Scientist: The target is a ferritin-like diiron domain-containing protein from Pseudomonadota, and the site is a largely helical surface mixing hydrophobic and charged residues.

The target sequence is: MNARKMKAPRTLEEFMVKAYEMEIEASERYADFADAMETHNNREVADLFRKMAGIEGKHATQIMAEMGWKVPPPPGKAKWEDFEGPETVAMDEVHYLMQPYHALTLALASEERAERFFARIAEAATVDSVRKAALELQEEEREHVELIKGWLAKVPKPDRNWADDPDPPRYTD

The starting 70-residue minibinder is: QERTEAEEALRIKRFFYERGFEILIELYNYLKENGAPREVLREIRRDILEFVRKGEERFEEEEEEIEAAQ

Structure prediction before any mutation:
């Protein structure tokens, strides 16, 4: 199967159309993940994915407001390639990933996806202002990736109750 | 809105920077609500505040450069 590159935006307004499409696709993808988690009775992860879907949908609405669009831009004929979502966790490991570690892992995958989005635009761009903006936004997303990786190293892993008070009350009780 | 190309690029970059800030804040709130250790939350909050400070400085500098190039 031969994947064809989408046409790169030539103006910053066309760039914001692509960014809008990215936010909508991300919102829909997170909603699909939430539905899948609900089907497997993983309500905590489903709730997180549902919340992320809301955040991405809000960003799409904010793009419309920022650009003064009264209706969504028409769907493009050439869409970005399907984005592979975050790795689907095995059902027997989901409760280990429901805690802050899992939230950071999810956020890391989201930021890496955004970085790839801007990298693809920069690679395909033929207009300097679009390419430079995409490169700068790619570097910003890389900063987010590094922050979240650092946090992952500090958050206790789920194989222990990391939420326990470091000085728990003596209740042995 | 009629803007120079440089001003429009800065506006778009600021928009996505603010998007990133909202994501980081939501992660912080989620970690807090799900019992992350206080020391970790304090470090995360410090990182987020530094992210905001650095971003505002970059945007102010870029605005000045754009005006100076006029």
């Amino acid at each position: 199967m031969n994947a064809r590159k989408m046409k790169a935006p030539r103006t910053l307004e066309e760039f914001m159309v692509k960014a809008y499409e990215m936010e909508i696709e991300a919102s829909e993808r997170y909603a699909d993940f939430a539905d899948a988690m609900e089907t497997h009775n993983n309500r905590e992860v489903a709730d997180l994915f549902r919340k992320m879907a809301g955040i991405e949908g809000k960003h799409a609405t904010q793009i419309m407001a920022e650009m003064g669009w009264k209706v969504p831009p028409p769907p493009g004929k050439a869409k970005w390639e399907d984005f592979e979502g975050p790795e689907t966790v095995a059902m027997d490991e989901v409760h280990y990933l429901m805690q802050p570690y899992h939230a950071l892992t999810l956020a890391l995958a989201s930021e890496e996806r955004a970085e790839r989005f801007f990298a693809r635009i920069a690679e395909a761009a033929t207009v300097d202002s679009v390419r430079k903006a995409a490169l700068e936004l790619q570097e910003e997303e890389r900063e987010h990736v590094e922050l979240i990786k650092g946090w992952l190293a500090k958050v206790p892993k789920p194989d222990r109750n990391w939420a326990d008070d470091p000085d728990p009350p003596r209740y042995t009780d | 809105q009629e803007r120079t190309e440089a001003e429009e690029a800065l506006r778009i970059k600021r928009f996505f920077y603010e998007r990133g800030f909202e994501i980081l804040i939501e992660l912080y709130n989620y970690l807090k609500e799900n019992g992350a250790p206080r020391e970790v939350l304090r470090e995360i909050r410090r990182d987020i505040l530094e992210f905001v400070r650095k971003g505002e400085e970059r945007f102010e500098e870029e605005e000045e450069e754009i005006e100076a190039a006029q």

Colleague: The structures are computed, so every effect on binding is a prediction rather than a measurement. Each candidate edits the incumbent, the best binder so far, and its edits carry forward only if it outperforms that design.

Scientist: What does Arg11Lys+Tyr17Glu do? Binder Arg11 forms a salt bridge with target Glu66, and Tyr17 rests against target Glu140.

Colleague: It scores far below the starting design, with no reliable pose. Glutamate may be repelled by the acidic surface, and lysine may bridge less well, but their effects can't be separated.

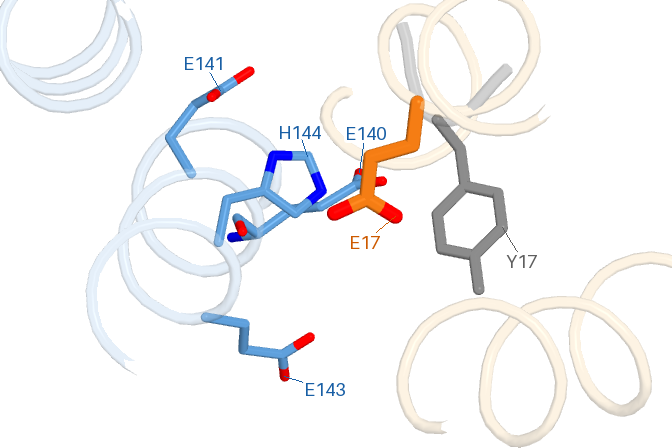
Tyr17Glu overlaid on the earlier pose near target Glu140, Glu141, Glu143 and His144, with the old side chain gray, the new orange and target residues blue. The close-ups each come from a single predicted structure, whose polar contacts are dashed; some don't hold up in repeat predictions, and the text doesn't count them.

Scientist: And Ile12Val+Ile44Lys? Ile12 touches target Leu12, Phe15 and Met16, while Ile44 meets target Trp151.

Colleague: It underperforms in silico, and its placement is uncertain. Trimming one hydrophobic contact and putting charge into another could each contribute.

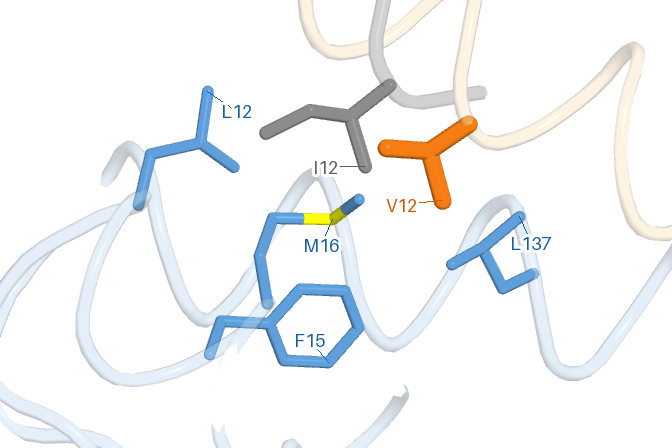
Ile12Val beside target Leu12, Phe15, Met16 and Leu137.

Scientist: What about Glu22Gln+Tyr30Ile? Glu22 pairs with target Lys58 and hydrogen-bonds to His59; Tyr30 lies against target Leu48 and Ala103.

Colleague: The predicted effect is neutral. Gln22 hydrogen-bonds to target Gln62, and Ile30 touches target Leu48 and Lys51, but binder Glu26 loses its bridge to that lysine. Gains and losses may cancel.

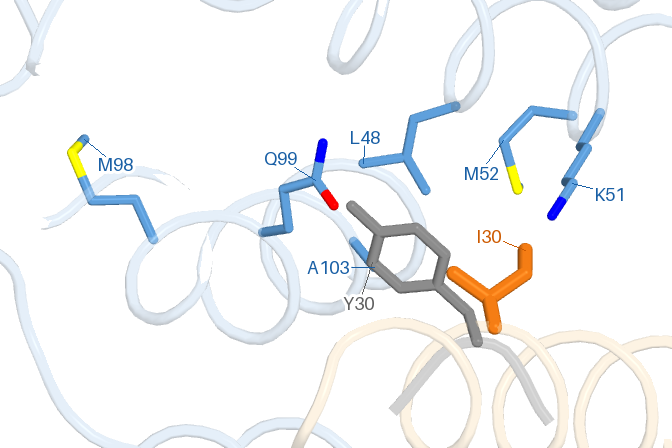
Tyr30Ile near target Leu48, Lys51, Met52 and Ala103.

Scientist: Phe16 sits among target Met16, Ala19, Phe118 and Leu137. How does Phe16Ile fare?

Colleague: It scores below the incumbent and yields no dependable pose. Isoleucine probably can't fill this hydrophobic pocket as the ring does.

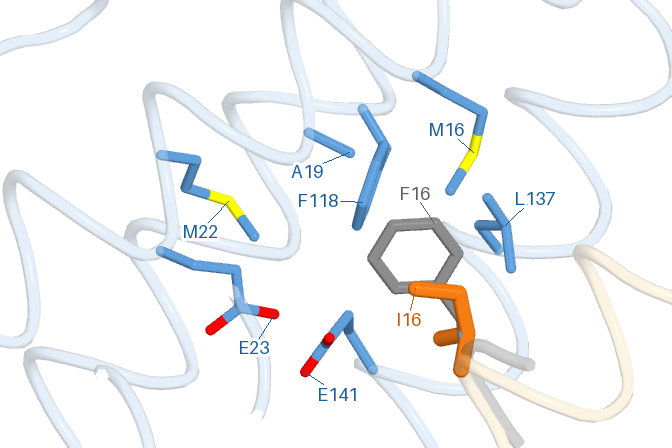
Phe16Ile among target Met16, Ala19, Phe118 and Leu137.

Scientist: And Tyr17Phe+Ala68Glu? Tyr17 touches target Glu140, while Ala68 has no consistent target contact.

Colleague: It comes out about level. Phe17 keeps that contact and Glu68 finds no steady partner, suggesting the tyrosine hydroxyl is dispensable.

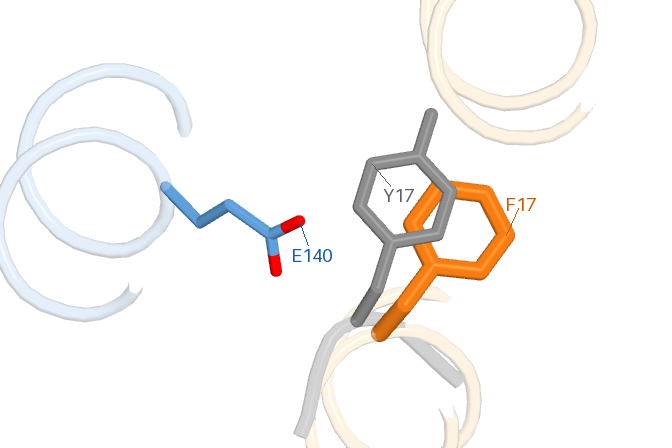
Tyr17Phe beside target Glu140.

Scientist: Glu43, on the binder's second helix, lies against target Lys154 in a salt bridge. What does Glu43Met do?

Colleague: The predicted effect is negative, with the binder's position unresolved. Methionine offers length without charge, so the lost ion pair is the likely cause.

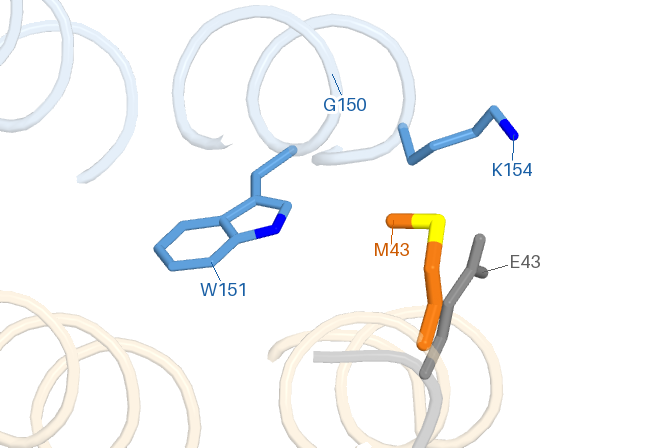
Glu43Met near target Gly150, Trp151 and Lys154.

Scientist: How about Pro37Met+Ile44Phe? Pro37, in the binder's loop, touches target Pro156, and Ile44 touches target Trp151.

Colleague: There is little change, so the starting design stays. Phe44 spans target Trp151, Lys154 and Val155, but Met37 makes no lasting contact, perhaps offsetting the broader packing.

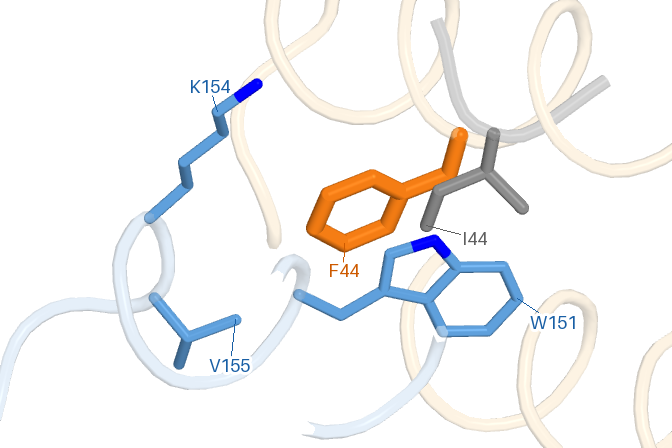
Ile44Phe beside target Trp151, Lys154 and Val155.

Scientist: And Asn34Gln+Ile44Phe? Asn34 only grazes target Pro100, and Ile44 again starts against target Trp151.

Colleague: This candidate outperforms the incumbent in silico, and both edits carry forward. The longer Gln34 reaches target Glu44 and Pro100, while Phe44 again covers target Trp151, Lys154 and Val155. Binder Arg19 also gains a bridge to target Glu111. Added reach plausibly helps, though neither edit is tested alone.

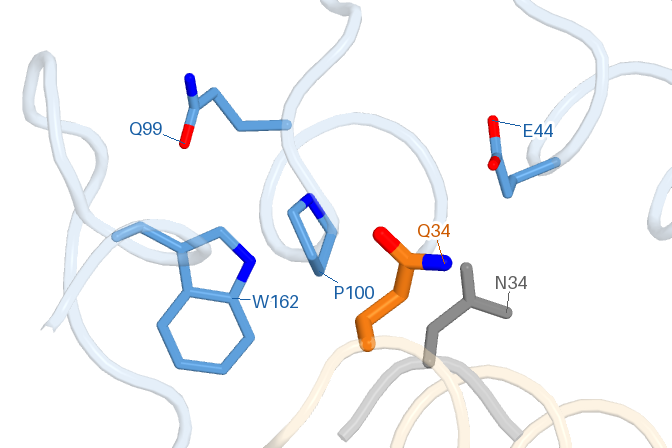
Asn34Gln near target Glu44, Gln99, Pro100 and Trp162.

Scientist: What of Glu22Asp+Leu27Phe? Glu22 contacts target Ile55, Lys58 and His59; Leu27 contacts target Leu48, Met52, Ala107 and Ile148.

Colleague: The predicted effect is positive, making this the incumbent. Asp22 keeps the salt bridge to target Lys58 and the hydrogen bond to His59. Phe27 nestles among target Leu104, Ala107, Ile148 and Trp151. Its ring may fill that hydrophobic hollow better, but the gain belongs to the pair.

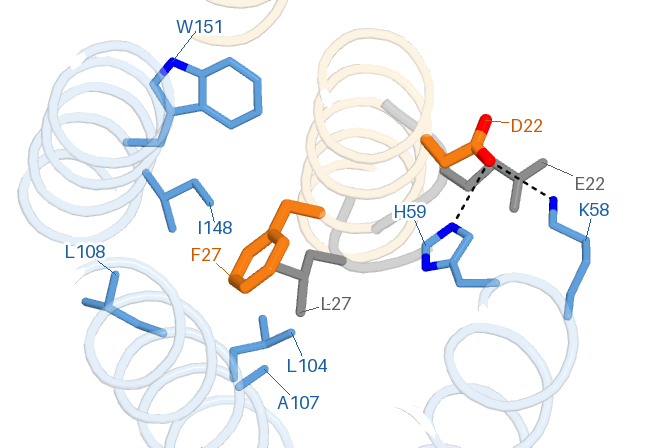
Leu27Phe and Glu22Asp with target Lys58, His59, Leu104, Ala107, Ile148 and Trp151.

Scientist: And Glu5Asp+Arg11His? Glu5 hydrogen-bonds to target Ser129. Arg11 now holds target Glu66 by both its side chain and its backbone.

Colleague: It underperforms heavily in silico. Asp5 merely brushes target Leu12, and His11 hydrogen-bonds to target Glu66 without a salt bridge. Shorter reach and lost charge are both plausible causes.

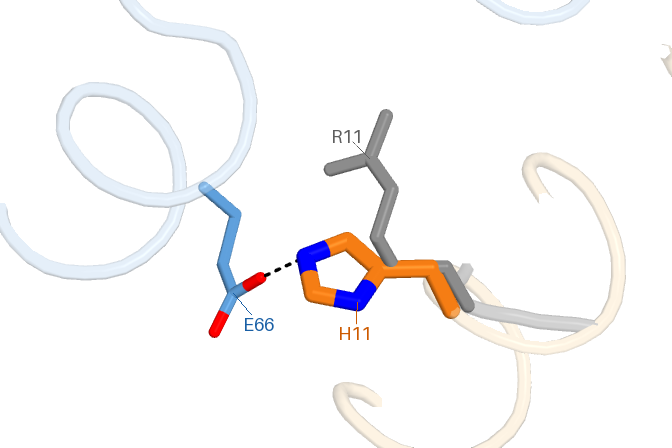
Arg11His beside target Glu66.

Scientist: What does Arg11Tyr do alone, at that same contact with target Glu66?

Colleague: It scores far below the incumbent. Tyr11 still leans on the glutamate, but the salt bridge and backbone hydrogen bond vanish. Packing apparently can't replace arginine's polar interactions.

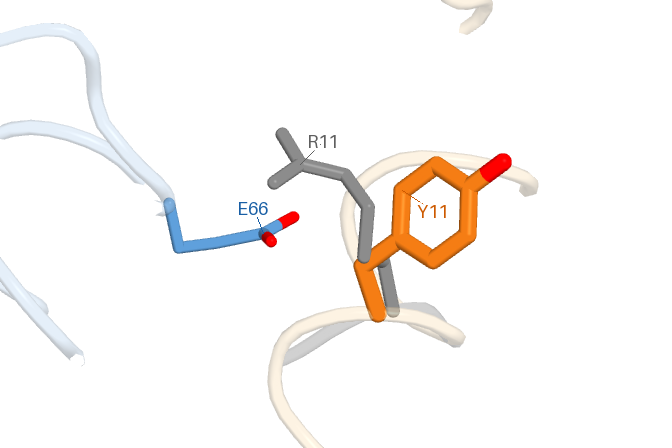
Arg11Tyr beside target Glu66.

Scientist: Binder Leu24 lies among target His144, Leu147, Ile148 and Trp151. What about Leu24Asp?

Colleague: The predicted effect is strongly negative, and no trustworthy pose emerges. Burying a carboxylate among mostly hydrophobic neighbours probably strips away its water with little compensation.

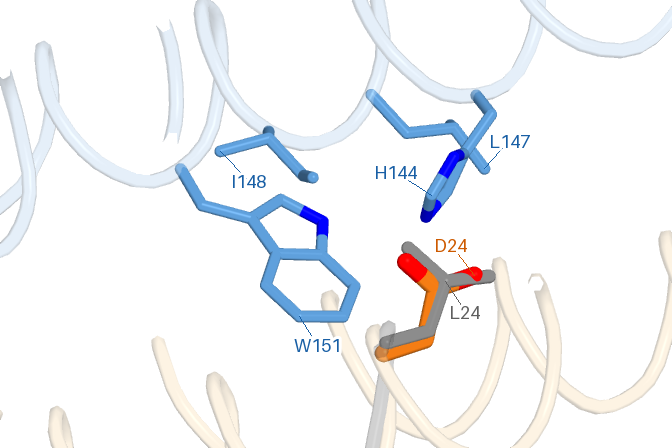
Leu24Asp overlaid on the earlier pose, with target His144, Leu147, Ile148 and Trp151.

Scientist: And Arg11Lys+Leu31Lys? Arg11 bridges to target Glu66, and Leu31 touches target Leu104, Trp151 and Val155.

Colleague: This one scores far below the incumbent, without a settled placement. Lys31 would bring charge into a hydrophobic patch, though losing arginine may also matter. Arg11Lys is never tested alone.

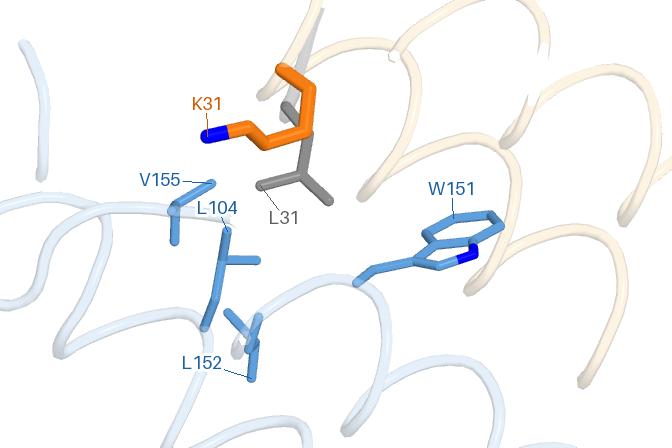
Leu31Lys near target Leu104, Trp151, Leu152 and Val155.

Scientist: Binder Gly20 scarcely reaches target His144. How does Gly20Arg fare?

Colleague: It scores above the incumbent and is kept. Arg20 lies along target Glu140, Glu141 and His144, likely filling space that glycine leaves empty. Its charge should suit the acidic surroundings, although no salt bridge from it appears in this model.

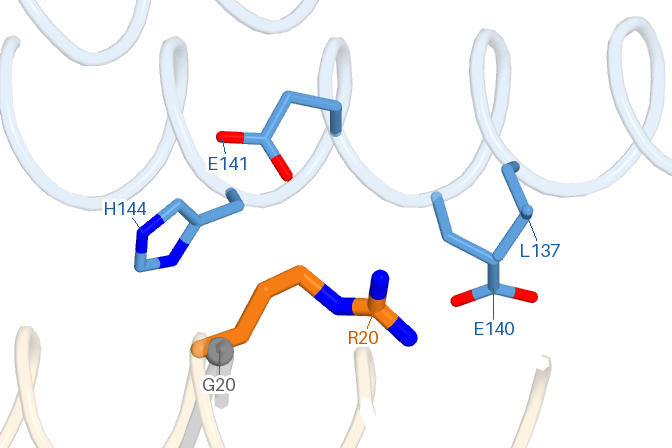
Gly20Arg near target Leu137, Glu140, Glu141 and His144.

Scientist: What about Arg19Glu? Arg19 touches target His59 and forms salt bridges with target Glu23, Glu56, Glu111 and Glu141.

Colleague: It underperforms in silico. Glu19 keeps the histidine contact but loses the bridges and sits close to target Glu23, so repulsion probably adds to the cost.

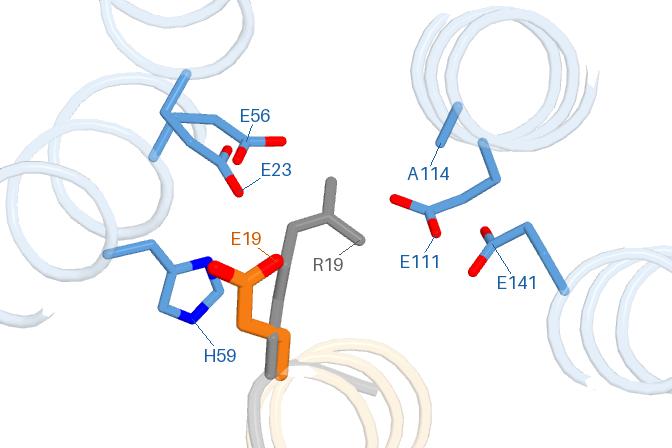
Arg19Glu among target Glu23, Glu56, His59, Glu111 and Glu141.

Scientist: And Arg20Gly+Phe27Ala? Arg20 contacts target Glu140, Glu141 and His144; Phe27 contacts target Leu104, Ala107, Ile148 and Trp151.

Colleague: The predicted effect is sharply negative, leaving no reliable pose. Removing both large side chains likely hollows out the middle of the interface.

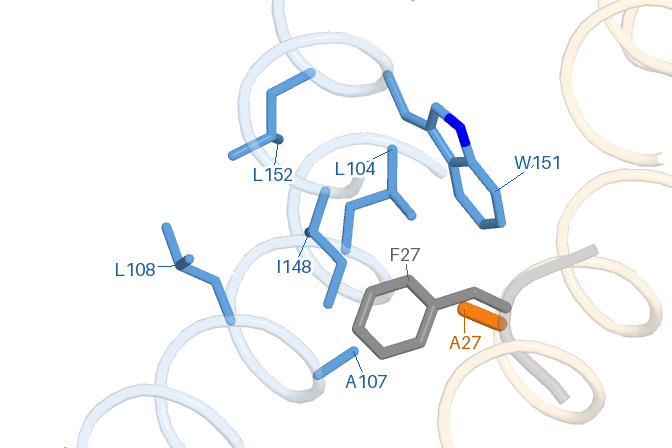
Phe27Ala among target Leu104, Ala107, Ile148 and Trp151.

Scientist: What about Phe27Ala+Glu50Ala? Phe27 starts in that same hollow, and Glu50 has no regular target partner.

Colleague: It too scores far below the incumbent. Ala27 only skims target Leu104 and Trp151, and Ala50 has no steady contact. The missing ring is the likelier cause, though it isn't isolated.

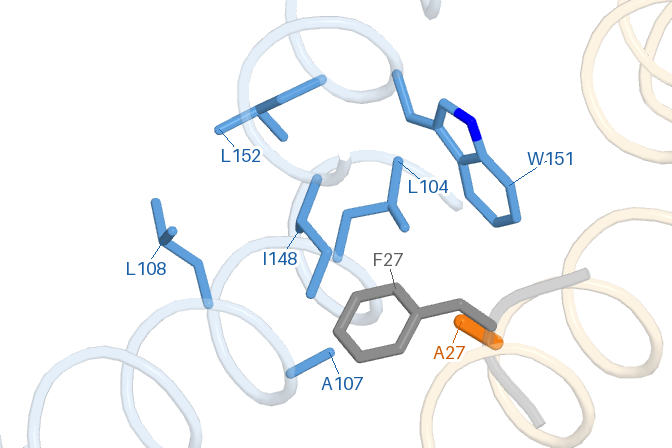
Phe27Ala with target Leu104, Leu108, Ile148 and Trp151.

Scientist: How does Phe16Ile fare in this incumbent, where Phe16 touches target Phe15, Met16, Ala19, Phe118 and Leu137?

Colleague: It underperforms by a wide margin in silico. Ile16 retains only target Leu137, supporting the inference that this pocket needs a larger side chain.

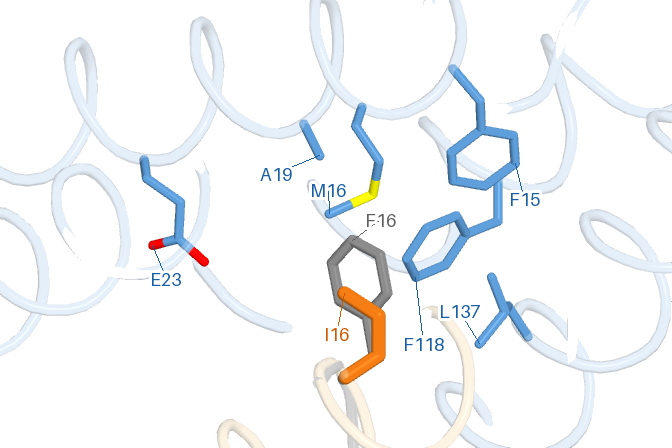
Phe16Ile among target Phe15, Met16, Ala19, Phe118 and Leu137.

Scientist: Which design is best overall?

Colleague: The one carrying Gly20Arg+Glu22Asp+Leu27Phe+Asn34Gln+Ile44Phe. It scores far above the start, with a confidently predicted interface.

Its sequence is: QERTEAEEALRIKRFFYERRFDILIEFYNYLKEQGAPREVLREFRRDILEFVRKGEERFEEEEEEIEAAQ

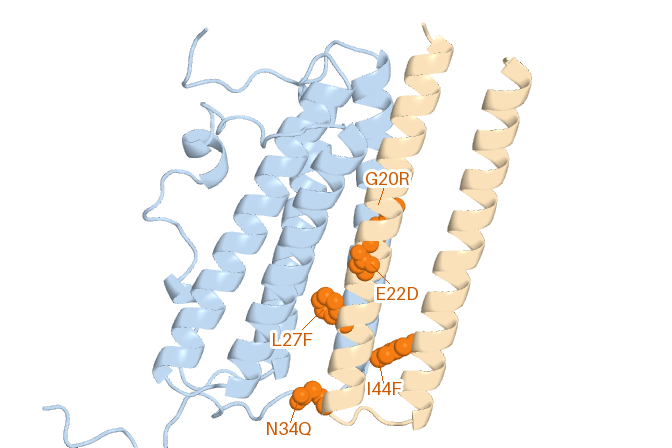
The final complex, with the target pale blue, the binder pale orange and side chains that differ from the start as orange spheres.

Scientist: What does this target want from a binder?

Colleague: The predictions favor a first helix that fills hydrophobic pockets and matches the charges between them. That means phenylalanine at binder positions 16 and 27, with leucine at 24 and probably 31. Arginine suits position 11, facing target Glu66, and positions 19 and 20, facing the target's glutamate cluster. On the second helix, Glu43 complements target Lys154.

Binder Asp22, Gln34 and Phe44 fit too, although their support comes from paired edits. The predictions argue against shrinking the aromatic anchors, placing charge against the hydrophobic patch around target Trp151, giving up the salt bridges at binder positions 11 and 43, or pointing acidic side chains at the target's glutamates.